# Substitutions in a minibinder against a NUDIX hydrolase

The starting design is a 63-residue minibinder that lays its third and fourth helices, and the loop between them, against a NUDIX hydrolase from Actinomycetes. All structures and binding effects here are computed, and none is measured.

Target: MTYTPSVWPVSVKAVALDARHRVLLLKNEREEWELPGGRLELGSTGAAPGDRTPEEAVGRELREETGWKITAGPLIDGGVWIYEPVPGRRVLIVTYGCTVHTPDQTPVLSHEHKQIGLFTADEVPDLTMPEGYKRSIAAWYRQQ

Starting binder: MDEYLKYFTEEDLSSLSPEAKEEIISLLEQFSEHFDFNPGNPRDYKIFRAIIRAIKEANEEEQ

Structure prediction before any mutation:
Amino acid sequence: MTYTPSVWPVSVKAVALDARHRVLLLKNEREEWELPGGRLELGSTGAAPGDRTPEEAVGRELREETGWKITAGPLIDGGVWIYEPVPGRRVLIVTYGCTVHTPDQTPVLSHEHKQIGLFTADEVPDLTMPEGYKRSIAAWYRQQ
Amino acid sequence: MDEYLKYFTEEDLSSLSPEAKEEIISLLEQFSEHFDFNPGNPRDYKIFRAIIRAIKEANEEEQ
């Protein structure tokens, strides 16, 4: 059965740092670390009123996934990229830096992910994680 | 279609396949329809340019 969606898959992500400058990451079903955030329902109808900006979308997703309260922005240089987790399935990733309003709060794992981690900038290169996320994290640290 | 061409450079137009251009325009349209985007806004221009770059880079890696 063949499906060709009319809506491009897009995810908004944030690089969020705690009070010790560690980045918040989530482990997914593929055993890879990824930035928190979520898929946008571009073109969908029937849901609750949608976010008015991608920044609002990622803020809502981080709160839902981790309990952290953030204000997203700016767009990270090199943080918009194409992720292909399986052959033929391409997702546009849109990555924001952010201000974390609750930097001492312990993150709360949602049921959607296997594990939460807080990693220092030095630990990130060695993580099992797509290079697009590693590049985005490094870019945010340079912009601090 | 014509309103989105202003986000493409001459290099983009000459280097992108027709399929890649259609793909990019479709995505820019979806963003504009979903969010309160203003094409003259520097912030919105920046994300549109980043999308174009991302698709170009992904297509170059398929070689």

Binder L27, F31, I51 and I55 cover a hydrophobic surface around target W8, V10 and L92, while A50 and A54 lie against the target's V80–I82 strand. In the loop, F35 nestles between target L40 and D51–P54, and D36 pairs backbones with target R52. Salt bridges join binder E23 and E62 to target R90, and binder R43 to target E55.

Each step modifies the baseline, the best design so far.

## Step 1: Q30H, F35I, N59W

Carrying these substitutions, the predicted complex appears less stable than the baseline. H30 keeps the hydrogen bond to target W8's backbone, and W59 reaches target Y3. However, the smaller I35 no longer touches target D51, and E23 loses its salt bridge. These losses may outweigh the gains.

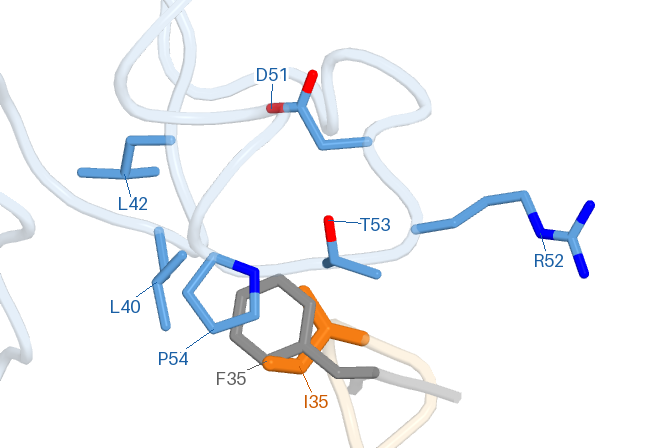
F35I beside target L40 and D51–P54, with the old side chain gray, the new one orange and target residues blue. These views use one predicted model apiece and draw its polar contacts as dashes; the description keeps to bonds found in a majority of the models.

## Step 2: Q30I, H34Y, F35M

Once these changes are made, the binder is expected to grip more loosely than the baseline. I30 trades the bond to target W8 for packing against target V10, and Y34 spreads over the target's loops. M35 only grazes the site that phenylalanine filled, suggesting that a flexible chain replaces the ring poorly.

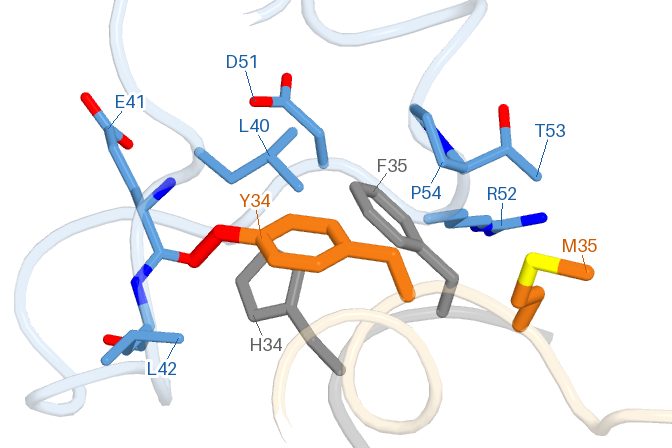
H34Y and F35M with target L40–L42 and D51–P54.

## Step 3: Q30K, F31R, I47W

With this trio, predicted binding suffers badly, and no reliable pose emerges. Putting a charge where F31 meets target V10, P54 and L92 is a plausible cause, though the three effects cannot be separated.

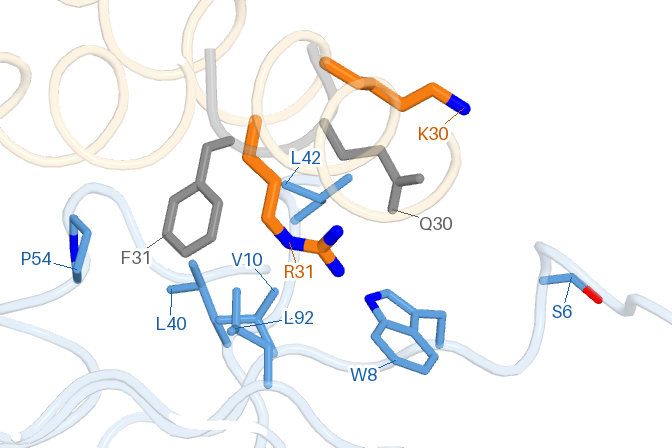
F31R and Q30K near target W8, V10, P54 and L92.

## Step 4: F37R, I51Q

Carrying this pair, the modelled complex appears far less stable than the baseline. Position 37 makes no lasting contact either way. Where I51 rested against target L92, Q51 hydrogen-bonds to target V80's backbone, and the binder sits differently. An amide probably suits the original hydrophobic setting poorly.

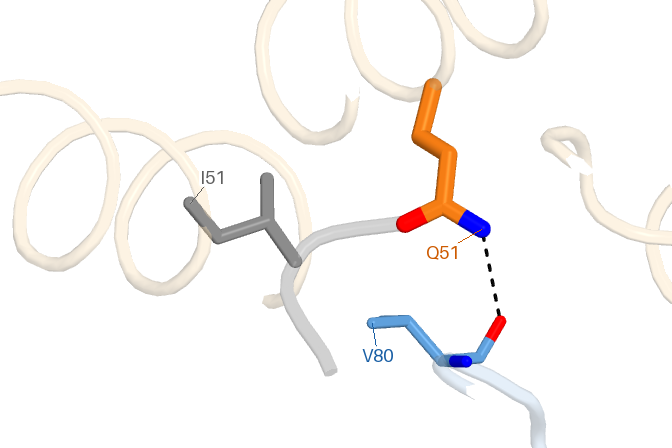
I51Q beside target V80, with the old binder laid onto the new pose.

## Step 5: Q30N, F35I, A58I

Once these are in place, the computed grip loosens. The shorter N30 loses the bond to target W8, and I35 misses target D51 and T53. I58 meets target I82 just as alanine did, while A54 loses target V80 and W81, so the added bulk seems to buy little.

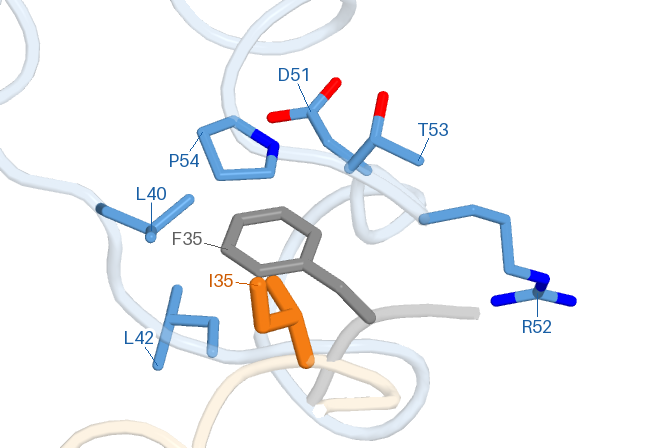
F35I among target L40, L42 and D51–P54.

## Step 6: A54I, E62L

For this pair, predicted binding suffers. I54 keeps target W81 and I82 but loses target V80, and A58 lifts off target I82, as though the branched side chain props the helix away. L62 also gives up the salt bridge to target R90.

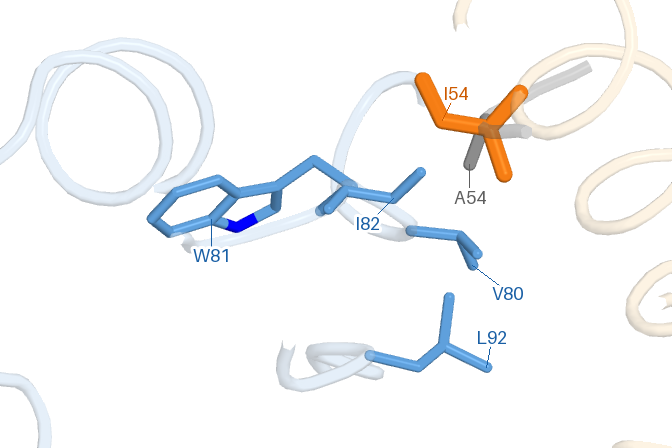
A54I against target V80, W81 and I82.

## Step 7: E23N, A50E, E62L

Carrying these three, the predicted complex appears about as stable as the baseline. Both salt bridges to target R90 go, but new hydrogen bonds may compensate: N23 to target S6, and R53 to target V80's backbone. E50 still lies against target V80. The starting design remains the baseline.

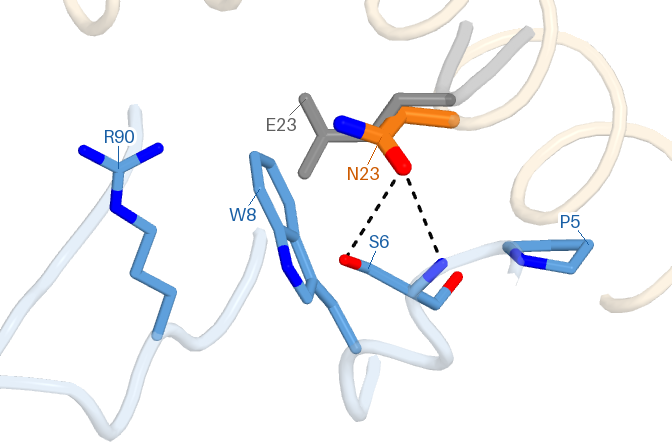
E23N near target S6, W8 and R90.

## Step 8: Q30T, A58Y

Once both are made, the binder is expected to grip more tightly, and they carry forward. Y58 extends beyond target I82 to target E84 and R90, hydrogen-bonding to the glutamate. A ring with a polar tip seems suited to this partly charged edge. T30 exchanges target W8 for target V10, and H34 gains a bond to target E41's backbone. Neither substitution is tested alone.

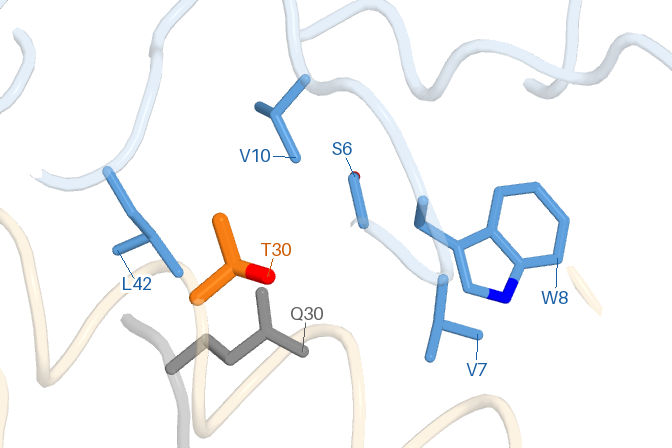
Q30T beside target W8 and V10.

## Step 9: R43I, K46Y, I55V

With these substitutions, computed binding suffers. Y46 gains packing against target L75, but I43 cannot form arginine's salt bridge to target E55, and the shorter V55 falls away from target W8. The new contact apparently does not repay these losses.

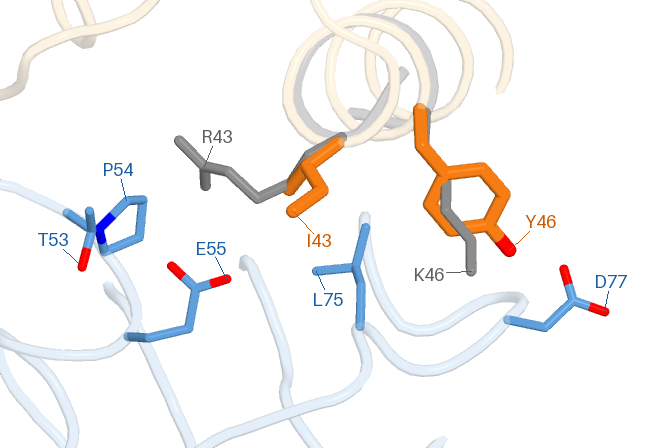
R43I and K46Y with target T53, E55 and L75.

## Step 10: Y4F, H34N, Y58E

Carrying this set, the modelled complex appears less stable than the baseline. N34 bonds to target A47's backbone but abandons packing along target L40–L42. E58 forms a salt bridge with target R90, yet probably repels target E84, the tyrosine's former partner. Position 4 stays off the interface.

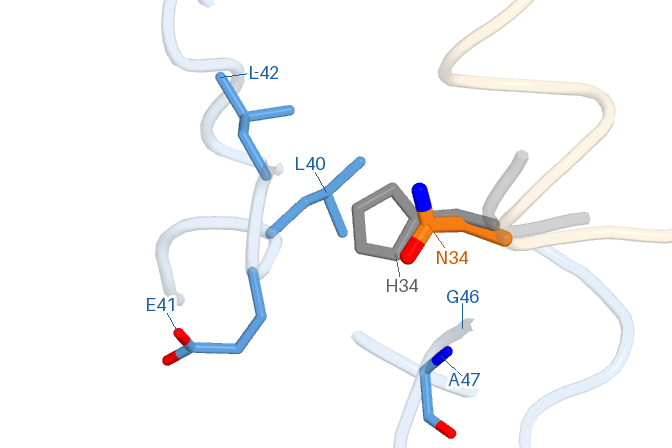
H34N near target L40–L42 and A47.

## Step 11: E23D, S26D, L27I

Once these are made, the predicted grip tightens, and all three join the baseline. D23 retains target W8 and the salt bridge to target R90, I27 retains target W8 and L92, and D26 only brushes the surface. H34 even loses its bond to target E41. The contacts do not explain the gain.

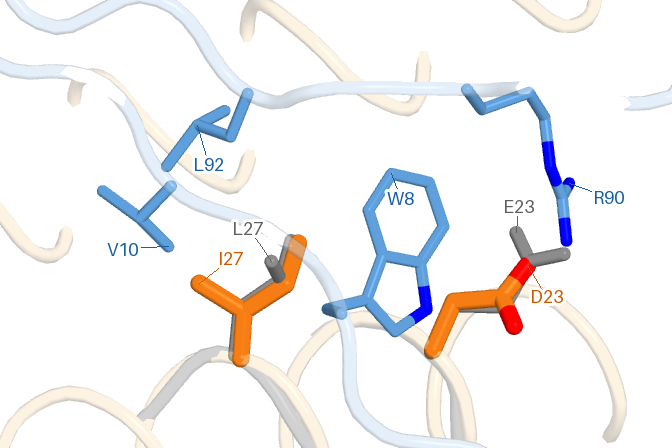
L27I and E23D with target W8, R90 and L92.

## Step 12: I47W, I51M, A54M

With this trio, modelled binding suffers severely. W47 reaches target L75 and V94, M51 keeps target L92, and M54 loses target I82. The pose shifts, separating T30 from target V10 and I55 from target W8. Helix 4 has probably become too bulky for its seat.

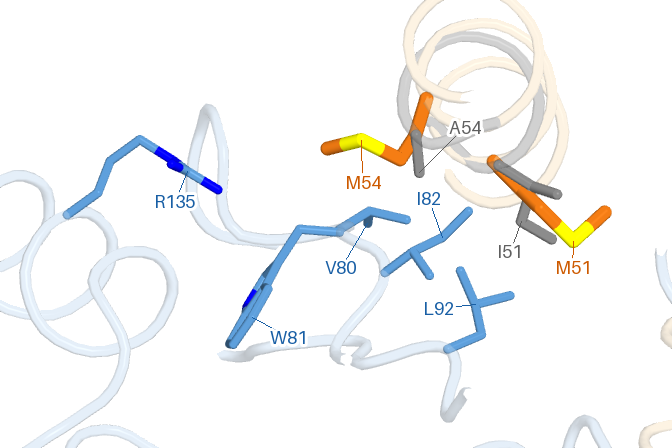
A54M and I51M against target V80–I82 and L92.

## Step 13: D23E, H34Y, R53K

Carrying these changes, the computed complex appears less stable than the baseline. E23 keeps the same partners, and Y34 adds bonds to the backbone of target L40 and L42. But K53 drops arginine's salt bridge to target D77, and binder I27, T30 and A54 all lose packing, which may cost more than the bonds return.

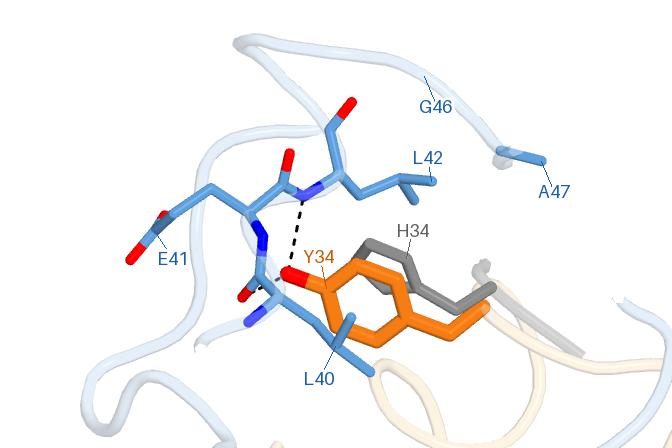
H34Y beside target L40, E41 and L42.

## Step 14: E29N, E33L, H34L

Once all three are made, the binder is predicted to grip more tightly, and this becomes the baseline. L33 settles onto target L42, which glutamate only skimmed. L34 keeps target L40 and L42 and swaps target E41 for V10, plausibly a better hydrophobic match. N29 newly engages target P5 and the S6 backbone, while binder E22 and I25 reach target Y3. Either patch could supply the gain.

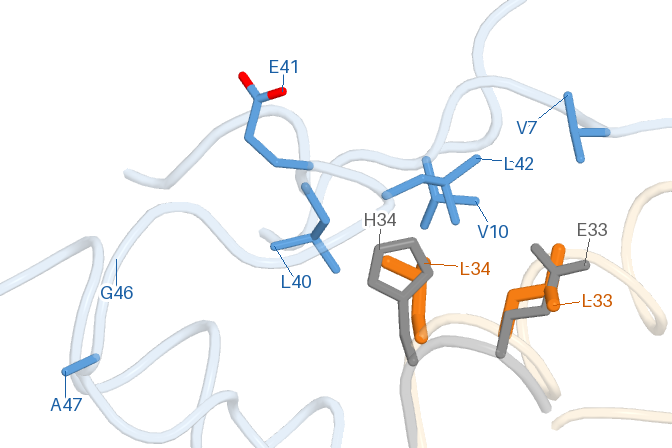
H34L and E33L with target V10, L40 and L42.

## Step 15: D23A, L34V, R43K

For this set, predicted binding suffers. A23 loses the salt bridge to target R90, and V34 reaches only target L42. K43 keeps its bridge to target E55 but leaves target T53. The shorter side chains seem to lack the necessary reach.

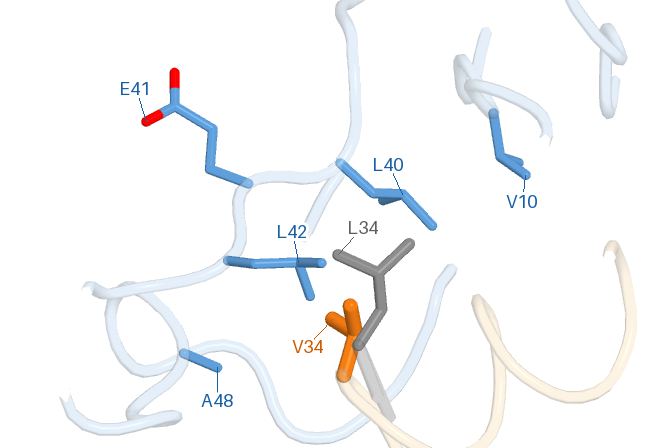
L34V near target V10, L40 and L42.

## Step 16: N41Q, I47L, E60A

Carrying these, the modelled complex appears about as stable as the baseline, which stands. Positions 41 and 60 have no regular target partner before or after. L47 lies more firmly against target L75 than isoleucine did, without evident benefit.

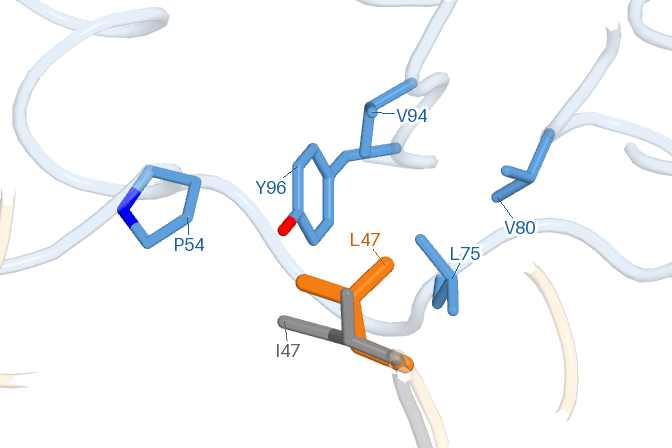
I47L beside target P54, L75 and Y96.

## Step 17: I47L, I55V, E62Q

Once these are made, the expected grip is about the same, and they are not kept. L47 again meets target L75, and V55 again loses target W8. Q62 removes a negative charge near target E84, which may offset the lost packing.

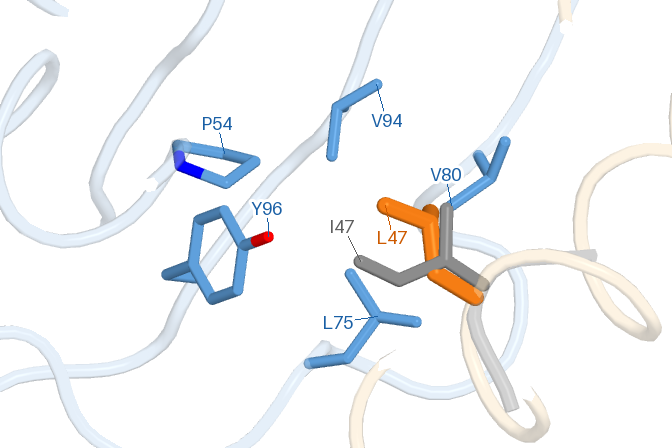
I47L among target L75, V94 and Y96.

## Step 18: L33P, D36N

With this pair, predicted binding suffers badly. P33 leaves target L42, and N36 loses the backbone pairing with target R52. Asparagine has the same backbone as aspartate, so a local change of shape is likely, perhaps because proline disrupts helix 3.

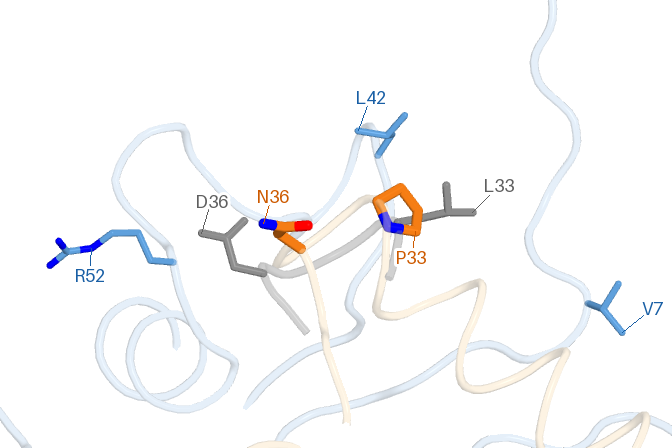
L33P and D36N with target L42 and R52.

## The resulting design

The best design comes from step 14 and is predicted to bind far better than the start, in a confidently modelled pose. It carries E23D, S26D, L27I, E29N, Q30T, E33L, H34L and A58Y.

Final binder: MDEYLKYFTEEDLSSLSPEAKEDIIDILNTFSLLFDFNPGNPRDYKIFRAIIRAIKEYNEEEQ

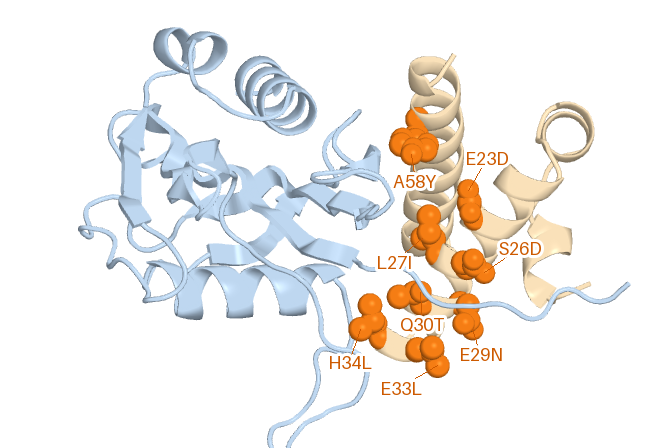
The whole final complex, with the target pale blue, the binder pale orange and side chains that differ from the start as orange spheres.

## What this target wants

The predictions favor a hydrophobic face on the binder: I27, F31 and I55 over target W8, V10 and L92, leucines at 33 and 34 beside target L42, and phenylalanine at 35 against target D51–P54. Along helix 4, they favor nonpolar I51, small A54, and tyrosine at 58 spanning target I82, E84 and R90.

Around that face, they favor an acid at 23 for target R90, and arginines at 43 and 53 for target E55 and D77. In the final model, short polar D26, N29 and T30 bond to the target's backbone at S6 and W8, while D36 pairs with target R52.

Because substitutions come in groups, each preference is an inference. On that footing, the predictions argue against charged or polar residues at 31 and 51, extra bulk at 54, losing the ring at 35, an acid at 58, and proline at 33.